Student: The target is a DUF4180 domain-containing protein from a Pseudomonadota bacterium: MIVYSLNGERVAEIVAQGAPLDSDRDVSELIAEARGSNAQWVVIPAERLSKDFFRLAATAGGFIEKFVRHKLRLAILGDVEAPAALSEKSVVFLRDSNELYARLGSVK

The starting design is a 72-residue minibinder: SPRAEKVISEILDFIEMAISEVENDPSLTDDQIKGMAGLARYLIQNAKDEGIDASEAEEAFEDLEEAIREAQ

The two are predicted to dock like this:
């Protein structure tokens, strides 16, 4: 996890290398670390999601709902199609870091 | 509208999947069930905040709640 400021927002960015973040423990530990760093955004590379992420309600539910519950914003970076039902309020899907910078640089 | 139809279709597909998993997967933990119900509720609220008629999704959510009660 790399923590930095981008246009006044504290961001916790997860490294792309590693096992899928697919257990309740993995997600809870990530959220605790991000909150301990006073991050407002957590940035997760799509490579860290399980391949069945949107094919199992238990997987997507356990992951996304925890961020919603803790009022922690989630950005997923990579080639993942965003569900239309997920609004841009708390969960965003971005192709790369350039889109992340543009999104946070145009806050409002 | 095409967008509203896509949003509601995605919510209904998620809820149908959640009901199936609740009914057919005895390994689901209470936390996983809470997560599924919480996300479904969040998606429905997003649709309503956008001005979409979410009545069909709300009815499906009641079915999910019943499935959860029956599984406990």
């Amino acid at each position: 996890m790399i923590v930095y400021s981008l246009n006044g927002e504290r961001v916790a960015e997860i490294v792309a290398q590693g096992a899928p973040l697919d257990s309740d423990r993995d997600v809870s530990e990530l959220i605790a670390e991000a909150r301990g760093s006073n991050a407002q955004w957590v940035v997760i590379p799509a490579e860290r999601l399980s391949k069945d992420f949107f094919r199992l309600a238990a997987t997507a539910g356990g992951f996304i709902e925890k961020f919603v519950r803790h009022k922690l914003r989630l950005a997923i970076l990579g080639d993942v199609e965003a569900p239309a039902a997920l609004s841009e309020k708390s969960v965003v899907f971005l192709r790369d870091s350039n889109e992340l910078y543009a999104r946070l640089g145009s806050v409002k | 509208s095409p967008r509203a139809e896509k949003v509601i279709s995605e919510i209904l597909d998620f809820i149908e999947m959640a009901i199936s998993e609740v009914e057919n997967d005895p390994s689901l933990t209470d936390d996983q069930i809470k997560g599924m119900a919480g996300l479904a509720r969040y998606l429905i609220q997003n649709a309503k905040d956008e001005g979409i008629d979410a009545s069909e999704a709300e009815e499906a959510f009641e079915d999910l709640e019943e499935a959860i009660r029956e599984a406990q």

Where do they meet?

Tutor: The binder's first helix lies against target Pro83 to Ala85 and Arg55 to Ala58. Its second covers target Gly61, Ile64, Val68 and Leu86, near the charged Asp24, Lys66 and Arg69. All structures and outcomes here are computed, not measured.

Student: Would E10F, G35L and Y42I make the binder better?

Tutor: Probably not; it looks far worse, with no reliable pose. Binder Glu10 hydrogen-bonds to the backbone of target Ala84 and Ala85, which a phenylalanine side chain cannot do. Crowding at binder Gly35, or losing Tyr42's packing on target Val68, could also contribute. The start remains our baseline, the best design so far.

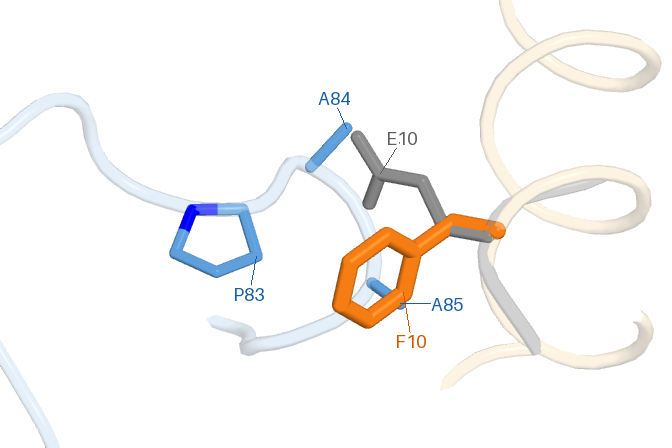
E10F is overlaid on the earlier pose by target Pro83, Ala84 and Ala85, with the old side chain gray, the new orange and target residues blue. Only one of the repeated predictions is pictured each time, with dashes for its possible hydrogen bonds; the text goes by what most predictions agree on, which may be fewer bonds.

Student: I need a binder at least as good as the baseline. Does L39R clear that bar?

Tutor: No, it is predicted to fall far short. Binder Leu39 rests on target Gly61 and Ile64. The variant has no convincing placement, plausibly because this nonpolar patch cannot accommodate a charge.

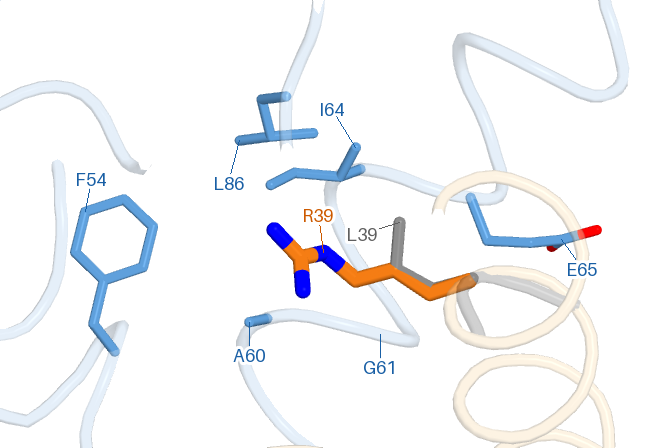
L39R is overlaid on the earlier pose near target Gly61, Ile64 and Leu86.

Student: Quick question: does Q32K improve binding?

Tutor: Yes, predicted binding goes up. Binder Gln32 packs against target Ala58; lysine keeps that contact and adds a salt bridge to target Asp24. This apparently outweighs binder Met17 loosening from target Arg55 to Ala57. Q32K joins the baseline.

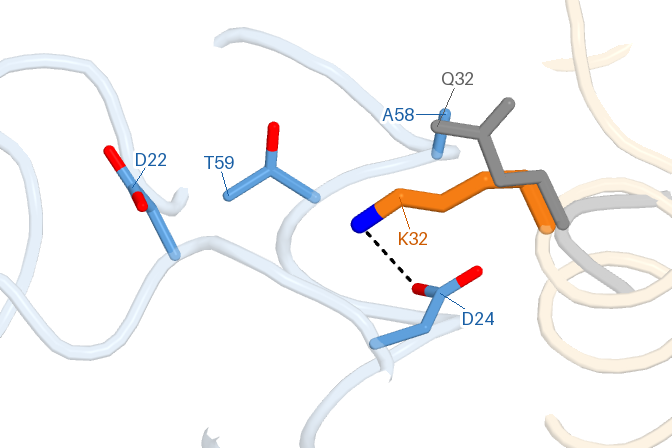
Q32K is shown with target Asp22, Asp24 and Ala58.

Student: Would E21A with K32V help?

Tutor: Probably not; it looks much worse and lacks a dependable pose. Alanine cannot make binder Glu21's hydrogen bonds to the backbone of target Ala57 and Ala58, and valine cannot form the bridge to target Asp24. Either loss might be responsible.

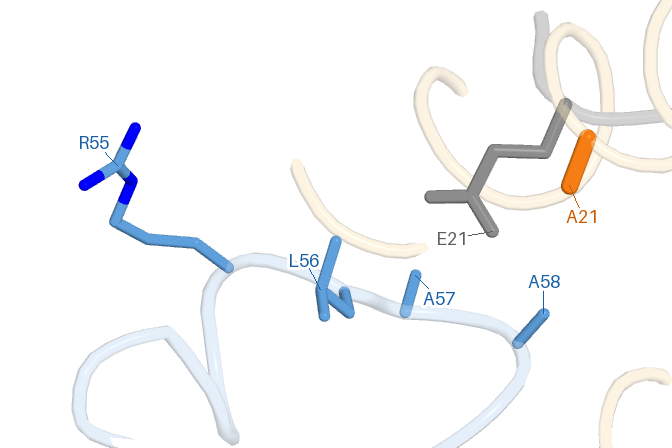
E21A is shown with target Arg55 through Ala58.

Student: Does a variant with K6N, E10L and G35R at least match the baseline?

Tutor: No, it is predicted to be far weaker, and its placement is uncertain. Binder Lys6 and Glu10 both contact target Ala84, and leucine cannot supply the glutamate's hydrogen bonds. Arginine may also be too bulky where binder Gly35 faces the target helix.

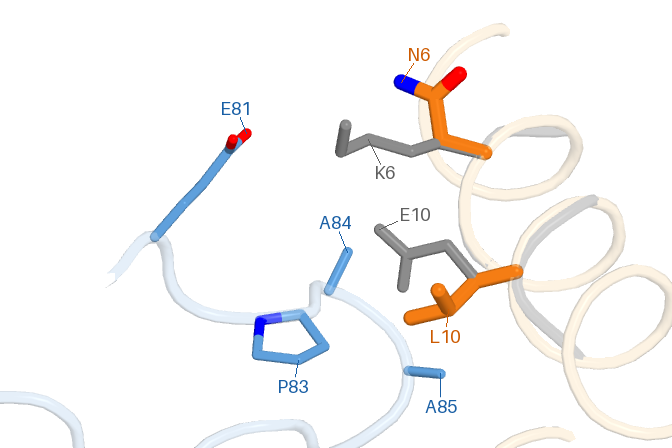
E10L and K6N are overlaid on the earlier pose near target Glu81, Ala84 and Ala85.

Student: Does G35S alone improve binding?

Tutor: No, modelled binding drops sharply. Binder Gly35 only grazes target Gly61, Gly62 and Glu65. Serine presses on Gly62, while binder Glu21 loses its hold on target Leu56 and Ala57. I infer that even a small side chain here shifts the fit.

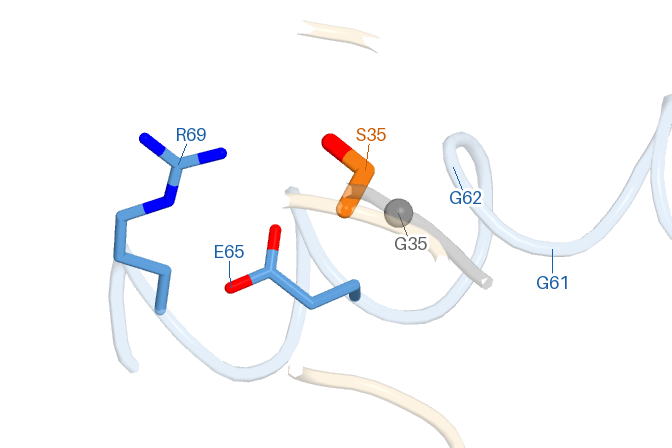
G35S is shown with target Gly61, Gly62 and Glu65.

Student: Would D31S make the binder better?

Tutor: Probably not; it looks far worse. Binder Asp31 sits near the like-charged target Asp24 but forms a salt bridge with target Lys66. Serine swaps the repulsion for a hydrogen bond to Asp24 and gives up the bridge, which seems to matter more.

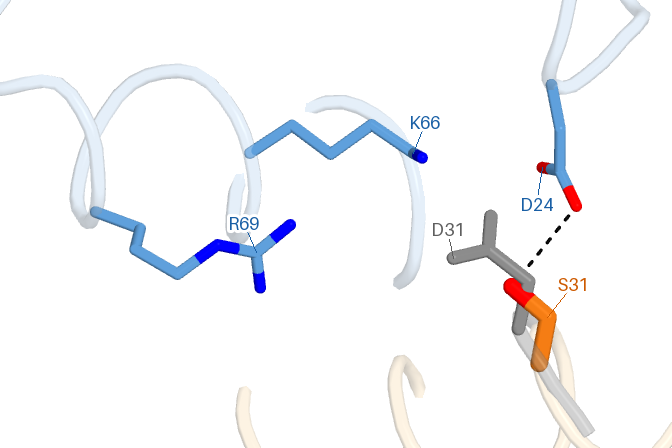
D31S is shown with target Asp24, Lys66 and Arg69.

Student: Do I11V, K32R and Y42F together hold up against the baseline?

Tutor: No, the prediction falls far short. Binder Val11 scarcely reaches target Ala85, where isoleucine packs. Binder Phe42 still meets target Val68 but lacks tyrosine's hydrogen bond to target Ser90. Binder Arg32 keeps the bridge and adds a bond to target Asp22's backbone, so the other replacements are likelier causes, though neither is isolated.

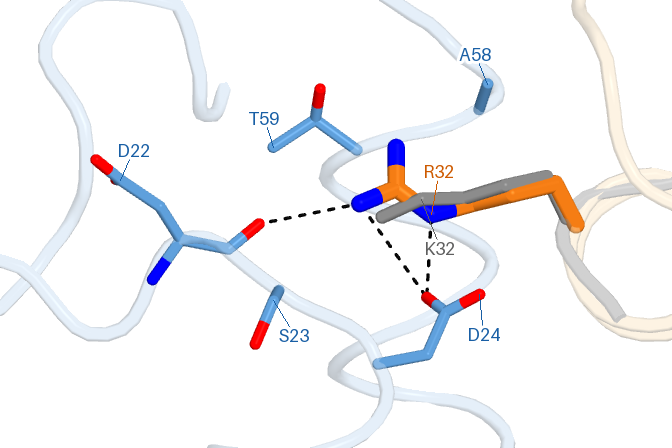
K32R is shown with target Asp22, Asp24 and Ala58.

Student: Do E16R, M17R and K34R improve binding?

Tutor: Yes, computed binding rises, and all three enter the baseline. Where binder Met17 only brushes the target, arginine donates hydrogen bonds to the backbone of target Phe54 and Arg55. Binder position 16 still has no steady contact, and position 34 stays positive beside target Arg69. Arg17 is the plausible contributor, but this step cannot separate them.

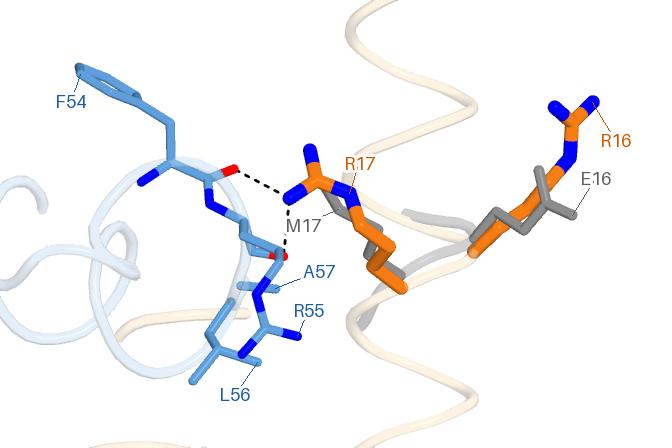
M17R and E16R are shown with target Phe54 through Ala57.

Student: Would F61L be an improvement?

Tutor: Probably not; it looks much worse. Neither side chain at this position in the binder's third helix steadily touches the target, so direct contacts don't explain it. Binder Arg17 and Glu21 lose their respective bonds to target Phe54 and Ala57, suggesting that Phe61 supports the binder's shape.

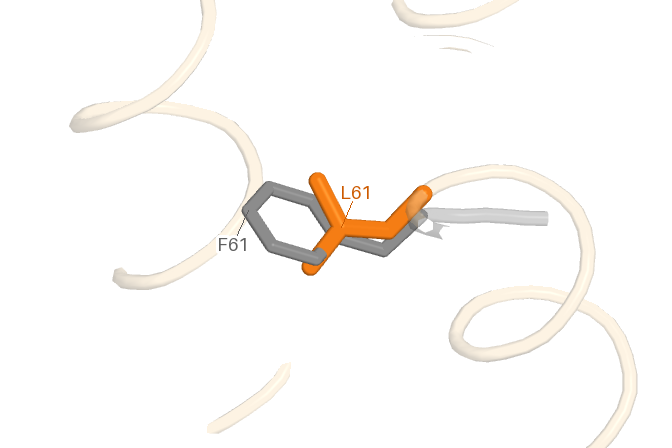
F61L is shown with no target residue close enough to draw.

Student: I need to match the baseline at least. Do E10A, I11V and E21P manage that?

Tutor: No, they are predicted to fall far below it, with no trustworthy pose. Both binder glutamates that bond to the target backbone disappear, and proline may distort the first helix. Binder Ile11 only skims target Ala85 in this baseline, so its part is unclear.

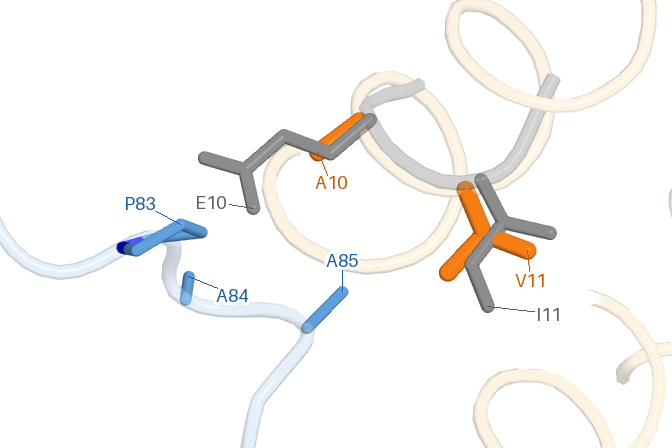
E10A and I11V are overlaid on the earlier pose beside target Pro83 through Ala85.

Student: Does K6L with R34A strengthen binding?

Tutor: No, expected binding is much weaker. Binder Leu6 touches target Ala84 as lysine does, and binder Ala34 removes a repulsion with target Arg69, so the local changes look harmless. Farther away, binder Arg17 and Glu21 lose bonds to target Phe54 and Ala57, which may explain the decline.

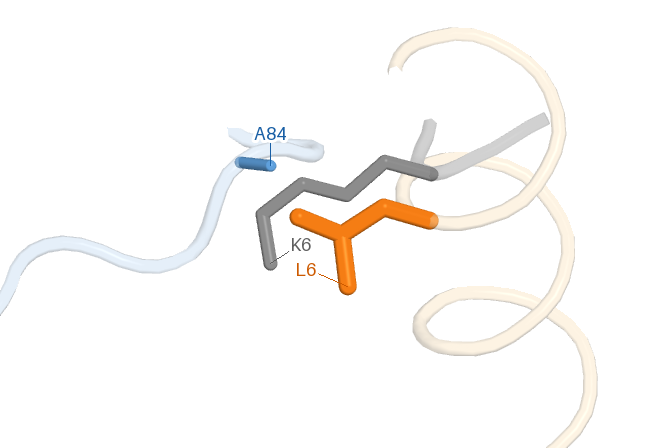
K6L is shown with target Ala84.

Student: Would L43S with A57Q make the binder better?

Tutor: Probably, yes, and both are carried forward. Binder Leu43 lies against target Ala85 and Leu86, whereas serine just grazes Leu86. Binder Leu39 now reaches that leucine and binder Asn46 meets target Lys89, although hydrogen bonds from binder Arg3 to target Ala84 and binder Tyr42 to target Ser90 go. The smaller residue may let the second helix settle differently. The binder's own position 57 has no steady target contact either way, but could act indirectly.

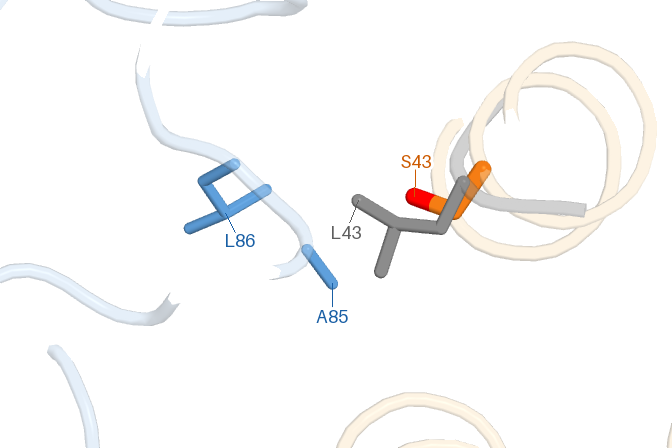
L43S is shown with target Ala85 and Leu86.

Student: Does R17H with L39E clear the bar this baseline sets?

Tutor: No, it misses widely in the prediction, and no clear pose emerges. Histidine may be too short for binder Arg17's backbone bonds, while glutamate puts a charge where binder Leu39 meets target Gly61, Ile64 and Leu86.

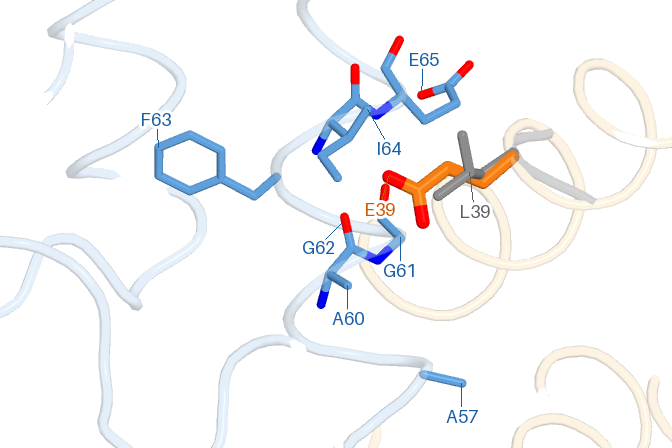
L39E is overlaid on the earlier pose near target Gly61, Ile64 and Glu65.

Student: Do R3M, K32F and G38N improve binding?

Tutor: No, predicted binding falls steeply, without a reliable placement. Phenylalanine cannot reproduce binder Lys32's bonds to target Asp22 and Asp24. Binder Arg3 and Gly38 only brush target Ala84 and Glu65 respectively, though asparagine might crowd the latter.

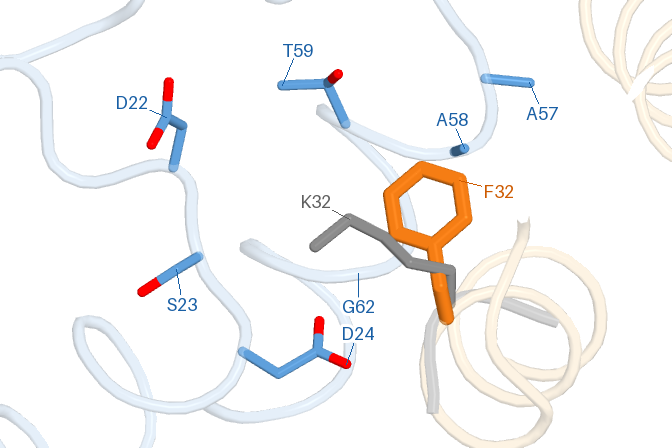
K32F is overlaid on the earlier pose near target Asp22, Asp24 and Ala58.

Student: Would M36V help?

Tutor: Probably not; it looks far worse. Binder Met36 spans target Ala57 and Ala58, while valine reaches only Ala58. Binder Val7 also leaves target Ala84 and Ala85, and binder Thr29 loses its bond to target Asp24. Methionine's length and flexibility seem to suit this spot.

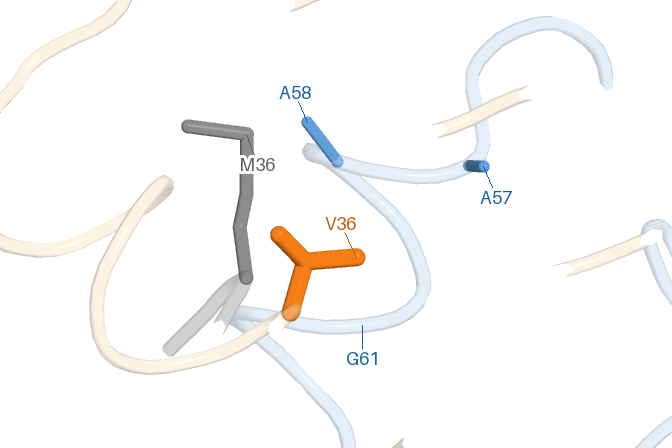
M36V is shown with target Ala57, Ala58 and Gly61.

Student: Is I11L with L39F at least as good as the baseline?

Tutor: No, it is predicted to be much poorer. Binder Leu11 loses most of isoleucine's contact with target Ala85. Binder Phe39 keeps leucine's partners and adds target Glu65, yet binder Arg17 and Glu21 each lose a backbone bond. Altered shape at either position may displace the first helix.

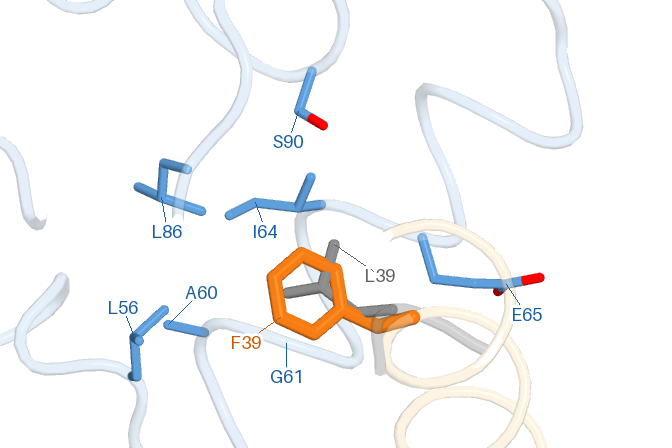
L39F is shown with target Gly61, Ile64, Glu65 and Leu86.

Student: Do E10D, F14L and R34H make it bind better?

Tutor: No, modelled binding is far worse, and the pose is unresolved. Aspartate may not reach the target backbone as binder Glu10 does, and leucine may not replace binder Phe14's ring against target Ala57. Binder Arg34's packing on target Arg69 is also at stake, so the cause stays open.

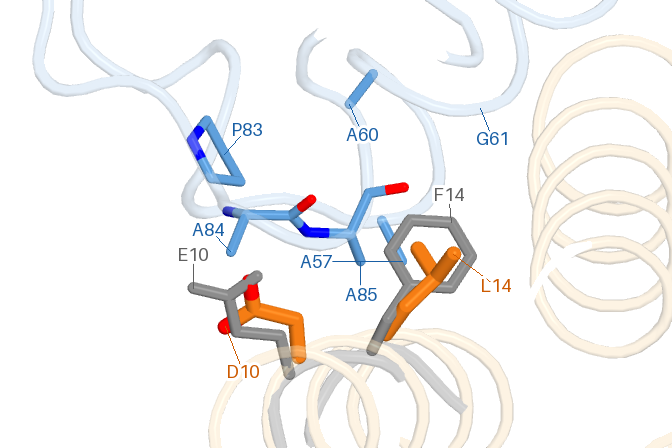
E10D and F14L are overlaid on the earlier pose near target Ala57, Ala84 and Ala85.

Student: Which design is best overall?

Tutor: The one carrying E16R, M17R, Q32K, K34R, L43S and A57Q, predicted to bind far better than the start: SPRAEKVISEILDFIRRAISEVENDPSLTDDKIRGMAGLARYSIQNAKDEGIDASEQEEAFEDLEEAIREAQ

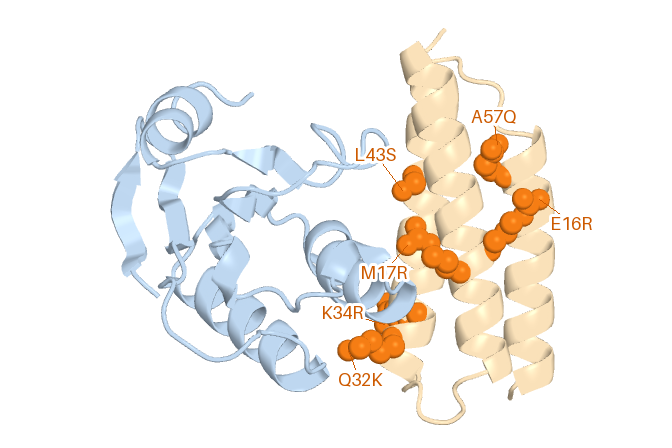
The final complex shows the target in pale blue and the binder in pale orange, with side chains changed from the start as orange spheres.

Student: What does this target want from a binder?

Tutor: The predictions favor long polar side chains on the binder's first helix that bond to the target backbone: Glu10 to Ala84 and Ala85, Arg17 to Phe54 and Arg55, and Glu21 to Ala57 and Ala58. These positions change only alongside others, so their individual worth is inferred.

On the second helix, they favor complementary charges, with binder Asp31 facing target Lys66 and binder Lys32 facing target Asp24. They also favor the binder's tiny Gly35, its long Met36 over target Ala57 and Ala58, and its nonpolar Leu39 on target Gly61, Ile64 and Leu86, perhaps helped by a small residue at binder position 43.

In the binder, they argue against a charge at 39, added bulk at 35, a shorter side chain at 36, and trimming Phe61, even though it lies away from the interface.